# Antibody Fv design against a bacterial TfoX N-terminal domain-containing protein

Target sequence: MTLDRRFASVSANLVAQDPAVEQGRMLHAPGLKISGKFFAFASREDLYVKLPAARVHELLDSGAGRPCEIRKGSPMREWIRLDPIDEDACVAYVNEARDFVARQPRR

Starting Fv, with heavy chain (HC) and light chain (LC) each numbered sequentially: VH: EVQLQESGPSLVKPSQTLSLTCSVTGVDIDDDEWNWIRKFPGNKFEYMGYIDLVGRTGYNPSLKSRISFTRDTSKNQFYLKLNSVTTEDTATYYCAIGESDIWGAGTTVTVSS VL: DVVMTQSPVSLPVSLGDQASISCRSSQSPLLSDGFSALHWFLQKPGQSPKLLIYKVSNLASGVPDRFSGSGSGTDFTFKISRVEAEDLGVYFCFQVQEDWVTFGGGTKLEIK

Predicted structure:
């Protein structure tokens, strides 16, 4: 099972379980929103999640994730690209991201 | 409510650079994916490309040597730059959010001497 | 290159009629997430395009249930069960692949 198919399943389950979570979609990538803000999406077999900067640094340092860059050499502080080893890992990252973004103030 | 509005010149000379702005209200520009699409005379649409919420861009191969997108989160705007225009670039240009749920009203650009 | 063909190009109808529009693609819009990224929108003169159907058969927010979409593989159909005056305009299918979007040529729905 590909990550894209796994994320579709994880997304459907989370939307069913949490009324604050809704499907979001970029044109080429399915995603999840809470309070109008994306916290996760899947693209080209990678999982992208929004996490606190300290958590992003931890995942980069351990090699569990790779940076998201707006331009070369300028990584985003609160987004990380992941390749979860299984569905449980995918669910864990997605839930962690949902909880983080749910606590963020509105801009 | 989400609103998009395109702005820029209505007339550009051949060989010049076309620069357009999409101004967004009702959602933060870094919270979604943004697209440029154009409509030629005769109701023919062409997808020009996107910039996503993590800053990746994807461009139509027929345009990729001439086109670039950028965004400015402080102004809540994203931009199209199309170099070396010809009369074949005459079109109505639209910006759109996400899966093209919401489009701007469009801005018509004529390329003529 | 993906080629999308809509038919008919023009569809004259009487109000209250059923309307049916075909969209055929040279390449399946099936994505790796298991969904077909085939969508429909309407553009009326002087107005912004309005999404009607996404992922083959799902109604966009605020779209009446007299609109429907169906299909599989490379062949897709858009239907209006009872045409109303507000439905007149040009209907387009489009599909999404990776970094691409391809549009159909449009079908003008007009009064006989």
């Amino acid at each position: 099972m590909t990550l894209d198919r796994r994320f579709a399943s994880v997304s459907a389950n989370l939307v069913a379980q949490d009324p604050a979570v809704e499907q979001g979609r970029m044109l080429h990538a399915p995603g999840l929103k809470i309070s109008g803000k994306f916290f996760a999406f899947a693209s080209r077999e990678d999982l992208y999640v929004k996490l606190p900067a300290a958590r992003v640094h931890e995942l980069l340092d351990s090699g569990a994730g790779r940076p998201c860059e707006i331009r070369k050499g300028s990584p985003m502080r609160e987004w990380i690209r992941l390749d979860p080893i299984d569905e449980d890992a995918c669910v864990a990252y997605v839930n962690e991201a949902r909880d983080f973004v749910a606590r963020q103030p509105r801009r | 409510e989400v609103q998009l509005q395109e702005s820029g010149p209505s007339l550009v000379k051949p060989s010049q650079t076309l620069s357009l702005t999409c101004s967004v209200t009702g959602v933060d520009i870094d919270d979604d994916e943004w697209n440029w699409i154009r409509k030629f005379p005769g109701n023919k649409f062409e997808y020009m490309g996107y910039i996503d919420l993590v800053g990746r861009t994807g461009y139509n191969p027929s345009l990729k040597s001439r086109i670039s997108f950028t965004r400015d989160t402080s102004k809540n705007q994203f931009y199209l730059k199309l170099n070396s225009v010809t009369t074949e670039d005459t079109a109505t240009y639209y910006c759109a959010i996400g899966e093209s749920d919401i489009w701007g009203a469009g801005t018509t650009v004529t390329v003529s001497s | 290159d993906v080629v999308m063909t809509q038919s008919p190009v023009s569809l004259p109808v009487s109000l209250g009629d059923q309307a049916s529009i075909s969209c055929r693609s040279s390449q399946s819009p099936l994505l790796s997430d298991g969904f077909s990224a085939l969508h429909w929108f309407l553009q009326k003169p002087g107005q912004s395009p309005k999404l009607l159907i996404y992922k083959v058969s799902n109604l966009a927010s605020g779209v009446p249930d007299r609109f429907s979409g169906s299909g599989s593989g490379t062949d897709f159909t858009f239907k209006i069960s009872r045409v109303e005056a507000e439905d007149l305009g040009v209907y387009f299918c489009f599909q999404v692949q990776e970094d691409w979007v391809t549009f159909g040529g449009g079908t003008k729905l007009e009064i006989k």

All structures and binding outcomes here are computed predictions, and none is measured.

## Round 1

Predicted binding by the HC E33F+D52T+S100F variant falls far behind that of the starting design. HC E33 originally packs against target M26 and L27 and hydrogen-bonds to the L27 backbone, a bond phenylalanine's side chain cannot make. The variant has no reliable pose, so blame cannot be assigned.

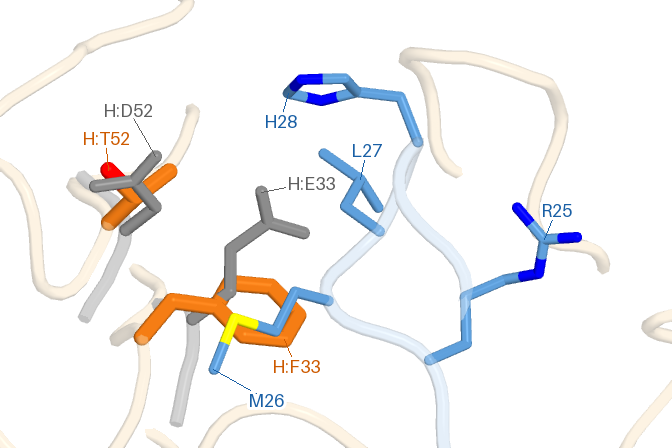
HC E33F and D52T near target R25, M26, L27 and H28, with old side chains gray, new ones orange and target residues blue. The close-ups each come from a single predicted structure, whose polar contacts are dashed; the text goes by what most predictions agree on, which may be fewer bonds.

## Round 2

Versus the starting design, HC E33P+D52G+G55S+S100N is predicted to bind far worse. Its placement is uncertain. HC D52, G55 and S100 only graze the target, so losing the E33 hydrogen bond is again a suspect, though proline may also distort CDR-H1.

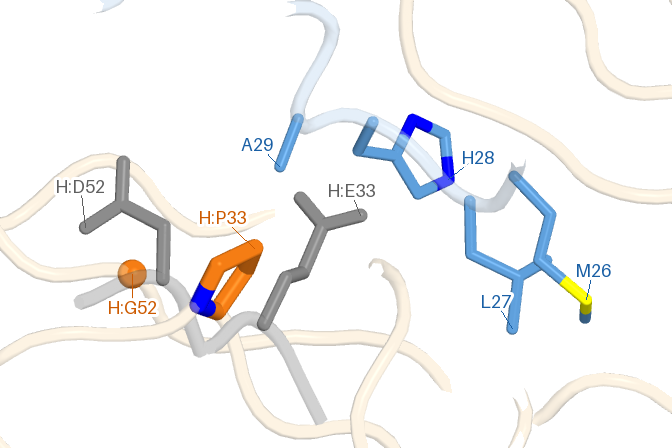
HC E33P and D52G beside target M26, L27, H28 and A29.

## Round 3

The HC D31G+Y50L+R56I+E99T mutant looks like a large step backward in the prediction. The substitutions remove the groups behind hydrogen bonds from HC Y50 to target R44 and from HC R56 to target S43 and Y48, along with the HC E99 salt bridge to target R25. No dependable pose shows what replaces them.

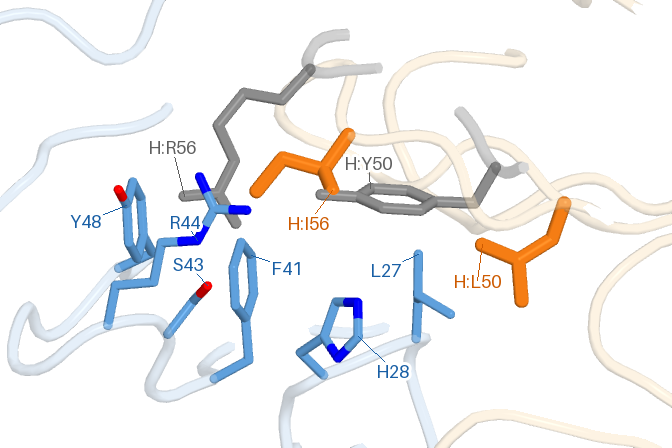
HC R56I and Y50L with target L27, H28, F41, S43, R44 and Y48.

## Round 4

Carrying HC D28N+Y50W and LC S32L, the binder forms a weaker predicted interaction than the starting design. HC N28 lacks the charge that paired with target R107, HC W50 lacks the hydroxyl that reached target R44, and LC L32 cannot keep serine's hydrogen bond to target D4. Any could matter, as the pose is unresolved. The starting sequence remains the working design.

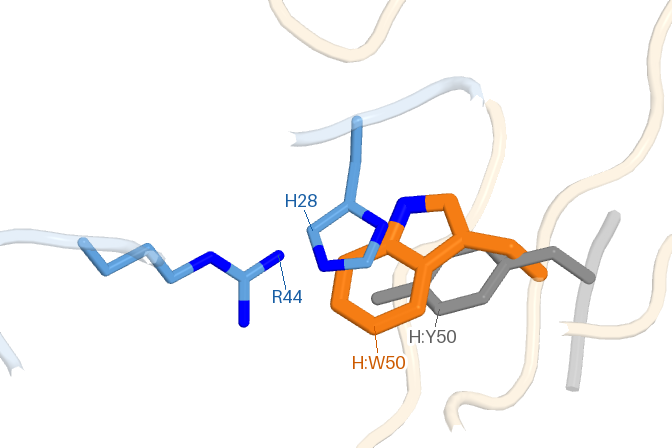
HC Y50W next to target H28 and R44.

## Round 5

Predicted binding by the LC Q97Y variant far surpasses that of the working design. Neither glutamine nor tyrosine makes steady target contact at this CDR-L3 position. The gains appear in CDR-H1: HC D31 packs against target K37 and hydrogen-bonds to the target F38 backbone, while HC E33 adds a bond to the target H28 backbone. The effect seems indirect, perhaps through loop arrangement. This substitution is carried forward.

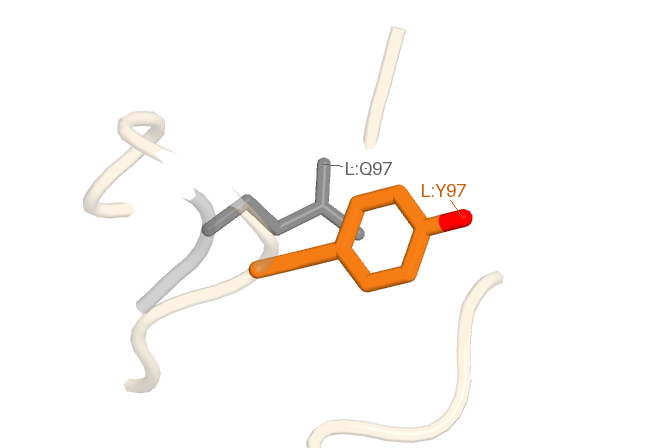
LC Q97Y, with no target residue close enough to draw.

## Round 6

Versus the working design, HC D30N+D31N+E33D+D101N is predicted to bind far worse. No trustworthy pose emerges. Conservative as they look, these substitutions strip charge from HC D31 beside target K37 and from HC D101, which pairs with target R25. The shorter aspartate at HC 33 may also fail to reach the target L27 and H28 backbone.

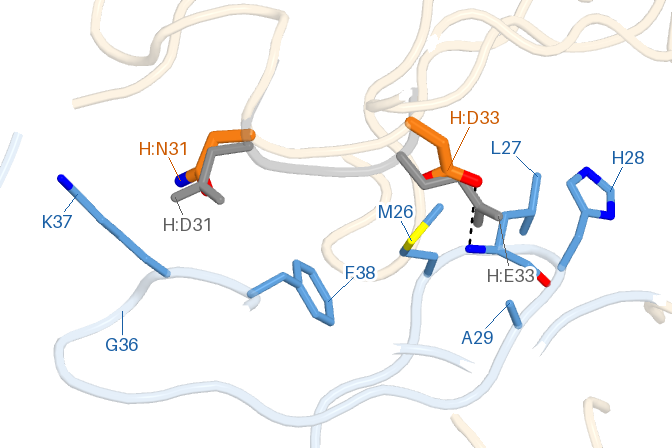
HC E33D and D31N with target M26, L27, H28, A29, G36, K37 and F38.

## Round 7

The HC R56Y+E99L+S100L mutant looks like an improvement in the prediction. HC Y56 trades arginine's hydrogen bonds to target S43 and Y48 for packing against target R44. HC D52 gains a salt bridge to R44, plausibly helped by removal of the neighboring positive charge.

In CDR-H3, HC L99 gives up the salt bridge to target R25 but keeps the backbone-to-backbone hydrogen bond with it and the packing against target R25, M26 and L27. HC L100 packs against L27, which serine only brushed. Leucines plausibly suit this greasy stretch, though no substitution is isolated. All three join the working design.

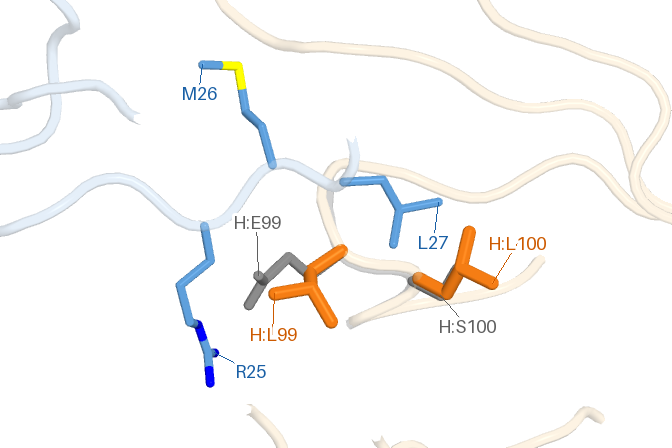
HC E99L and S100L against target R25, M26 and L27.

## Round 8

Carrying HC D30E+G55A and LC V96S, the binder forms a weaker predicted interaction than the working design. HC A55 gains packing against target I70, and HC 30 still has no steady contact. LC S96 still meets target L27, but a small polar side chain probably suits leucine less well than valine does. HC D28 also loses its salt bridges to target K37 and R107.

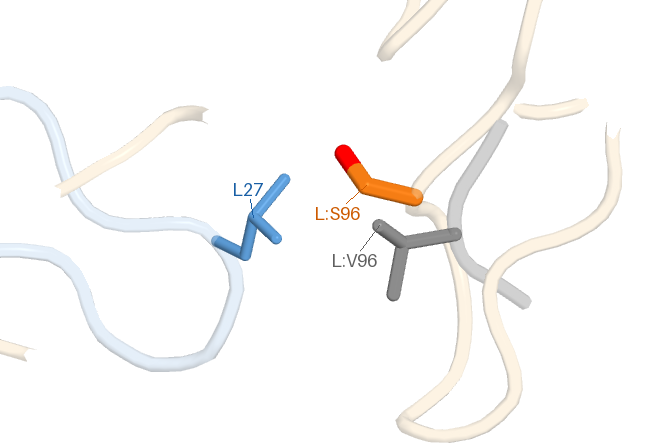
LC V96S beside target L27.

## Round 9

Predicted binding by the variant with HC D32N+G55A+D101E and LC A60E surpasses that of the working design. The salt bridge to target R25 changes hands: HC E101 only skims that arginine, while LC E60 in CDR-L2 now pairs with it. HC N32 stays peripheral, and HC D31 loses its salt bridge to target K37. HC A55 again packs against target I70, so alanine here is compatible with either outcome. All four are kept, with credit unresolved.

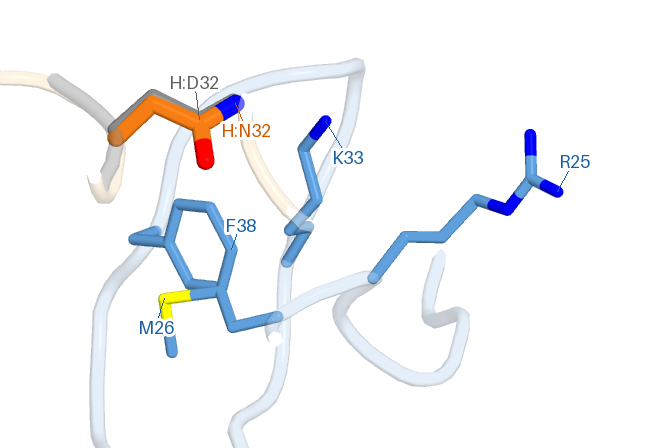
HC D32N near target R25, M26, K33 and F38.

## Round 10

Versus the working design, LC Y54V is predicted to bind about equally well. This framework position only grazes target R25 with either side chain. HC L99 gains packing against target M26, and HC E101 against R25, without evident benefit. The substitution is not kept.

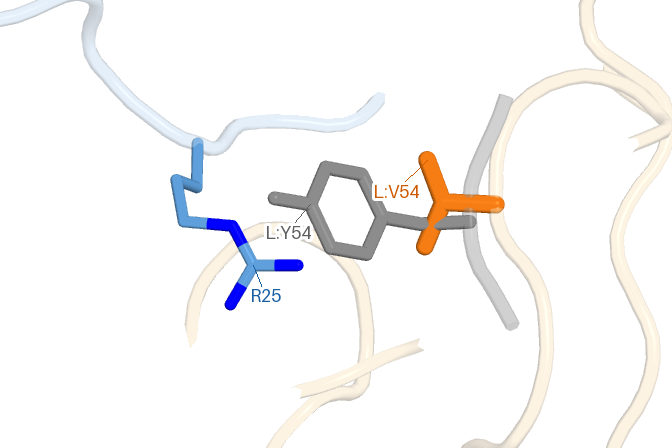
LC Y54V near target R25.

## Round 11

The HC L53F mutant looks like a large step backward in the prediction. Phenylalanine meets the same hydrophobic cluster as leucine: target M26, F38, F41 and W79. However, HC D31 and E33 lose their hydrogen bonds to the target F38 and H28 backbone, respectively, and HC D28 loses its salt bridge to target K37. New CDR-H1 contacts with target K33 and K37 do not compensate. The larger ring probably shifts the binder out of register.

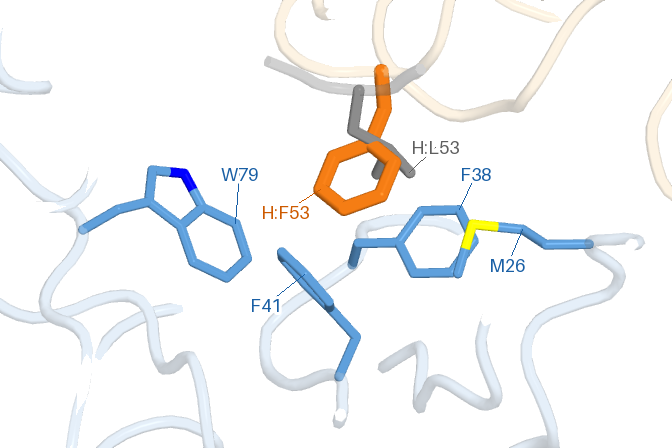
HC L53F among target M26, F38, F41 and W79, with the old binder laid onto the new pose.

## Round 12

Carrying LC Y54A, the binder forms a predicted interaction that roughly matches the working design's. Alanine, like tyrosine and valine, has only marginal contact with target R25, suggesting that the ring contributes little. The working design is unchanged.

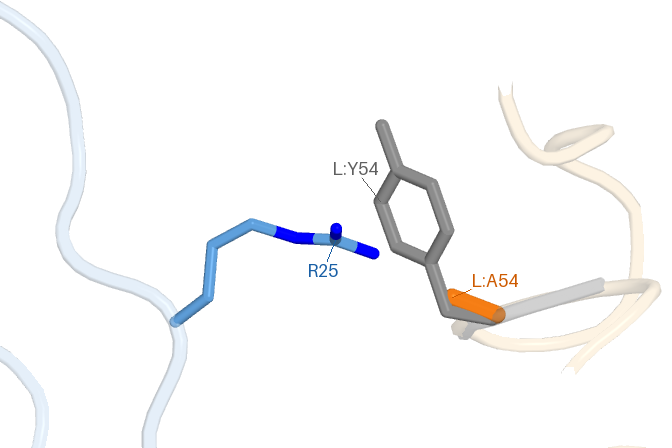
LC Y54A near target R25.

## Round 13

Predicted binding by the LC V101M variant falls far behind that of the working design. Valine lightly touches target L27 and H28, whereas methionine makes no steady contact. HC E33 loses its packing and backbone hydrogen bond with H28, and HC D28 its salt bridge to target K37. The longer side chain may disturb the binder around H28.

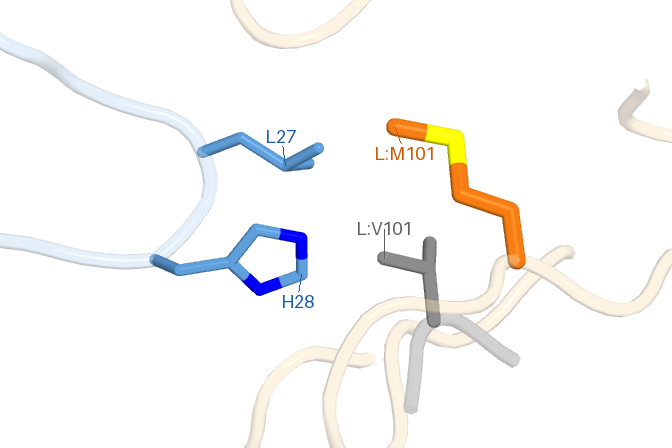
LC V101M near target L27 and H28.

## Round 14

Versus the working design, HC N35E+G98D with LC V96G is predicted to bind far worse. The complex has no convincing pose. Both HC positions border target L27, where new carboxylates could be costly to bury, and glycine removes the LC side chain that packs against it.

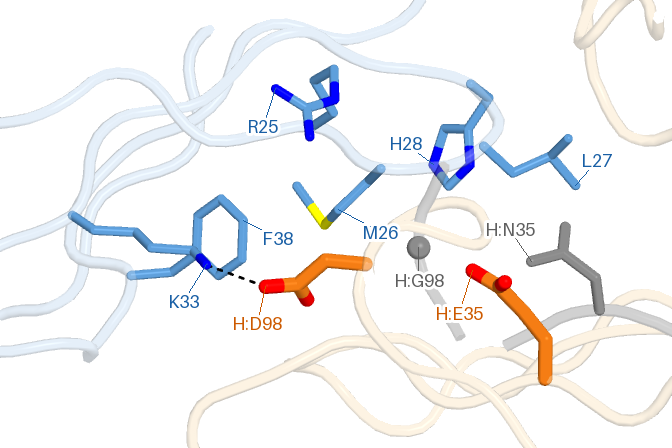
HC G98D and N35E with target R25, M26, L27, H28, K33 and F38.

## Round 15

The mutant with HC N35D+Y50F and LC V96Y+V101E looks like a major setback in the prediction. All four positions lie by target L27 or H28. Two added acids and a bulky tyrosine may be too much charge and volume there. Without a credible pose, little can be said of HC F50, which retains the ring that packed against H28.

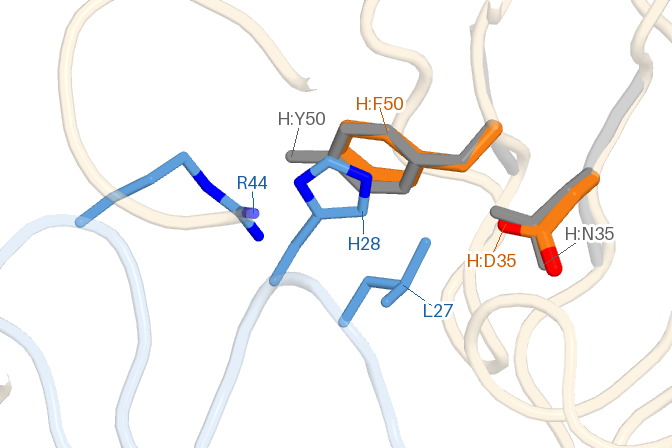
HC Y50F and N35D with target L27, H28 and R44, the variant laid onto the earlier design's pose.

## Round 16

Carrying HC G98Q+L99H and LC D33N, the binder forms a far weaker predicted interaction than the working design. HC Q98 adds packing against target M26 and F38, and HC H99 adds a hydrogen bond to the target R25 backbone. LC 33 stays marginal, near target A8. Yet HC E33 and LC D99 both lose hydrogen bonds to target H28, so the added bulk at HC 98 may displace more useful contacts.

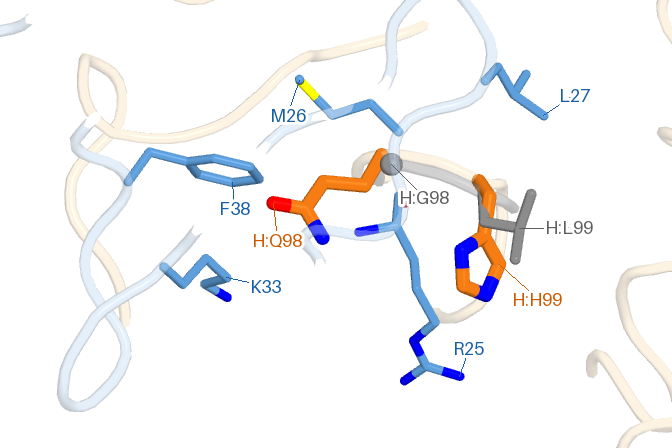
HC L99H and G98Q with target R25, M26, L27, K33 and F38.

## Round 17

Predicted binding by the HC D30E+D52N+E101D variant trails that of the working design by a wide margin. Neutral HC N52 loses the salt bridge to target R44, while HC 30 remains without steady contact. HC D31 loses its hold on target K37 and F38, and HC L53 its packing against target F41. Salt bridges gained from HC D101 to target R25 and LC D99 to R44 are not enough. HC D52 may help seat CDR-H2, though it is not tested alone.

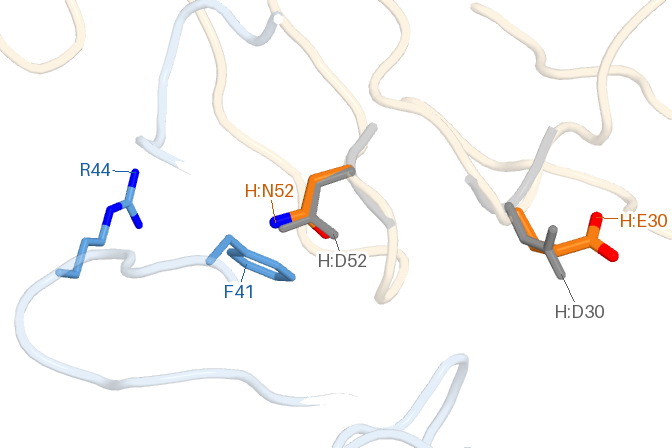
HC D52N and D30E with target F41 and R44.

## What the predictions favor

The best design comes from round 9 and is predicted to bind far better than the start. It carries HC D32N+G55A+R56Y+E99L+S100L+D101E and LC A60E+Q97Y.

Final sequence: VH: EVQLQESGPSLVKPSQTLSLTCSVTGVDIDDNEWNWIRKFPGNKFEYMGYIDLVAYTGYNPSLKSRISFTRDTSKNQFYLKLNSVTTEDTATYYCAIGLLEIWGAGTTVTVSS VL: DVVMTQSPVSLPVSLGDQASISCRSSQSPLLSDGFSALHWFLQKPGQSPKLLIYKVSNLESGVPDRFSGSGSGTDFTFKISRVEAEDLGVYFCFQVYEDWVTFGGGTKLEIK

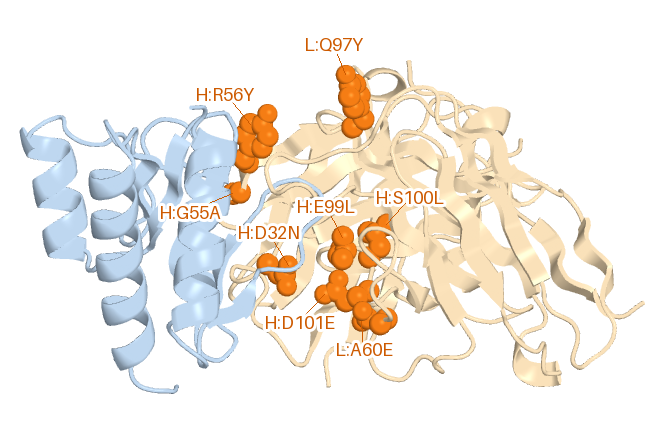
The final complex, with the target pale blue, the binder pale orange and side chains that differ from the start as orange spheres.

The predictions favor aliphatic side chains on two hydrophobic patches. HC L53 and V54 cover the target's M26, F38, F41, Y48, C68, M76 and W79, with HC A55 against target I70. HC L99, HC L100 and LC V96 gather around target L27, while HC Y47 and Y50 pack against target H28.

Acids supply the polar anchors. HC E33 bonds to the target L27 and H28 backbone, HC D31 to the target F38 backbone, and LC D99 to H28. HC D28, HC D52 and LC E60 pair with target K37, R44 and R25, respectively, and HC Y56 lies against R44. Tyrosine at LC 97 is favored despite making no steady contact, while LC 54 tolerates smaller residues.

The clearest things to avoid are phenylalanine at HC 53 and methionine at LC 101. Combined substitutions also argue, less firmly, against replacing HC E33, D52 or G98, or adding acids beside target L27. Extra contacts are not favored when they cost the hydrogen bonds to target H28 and F38.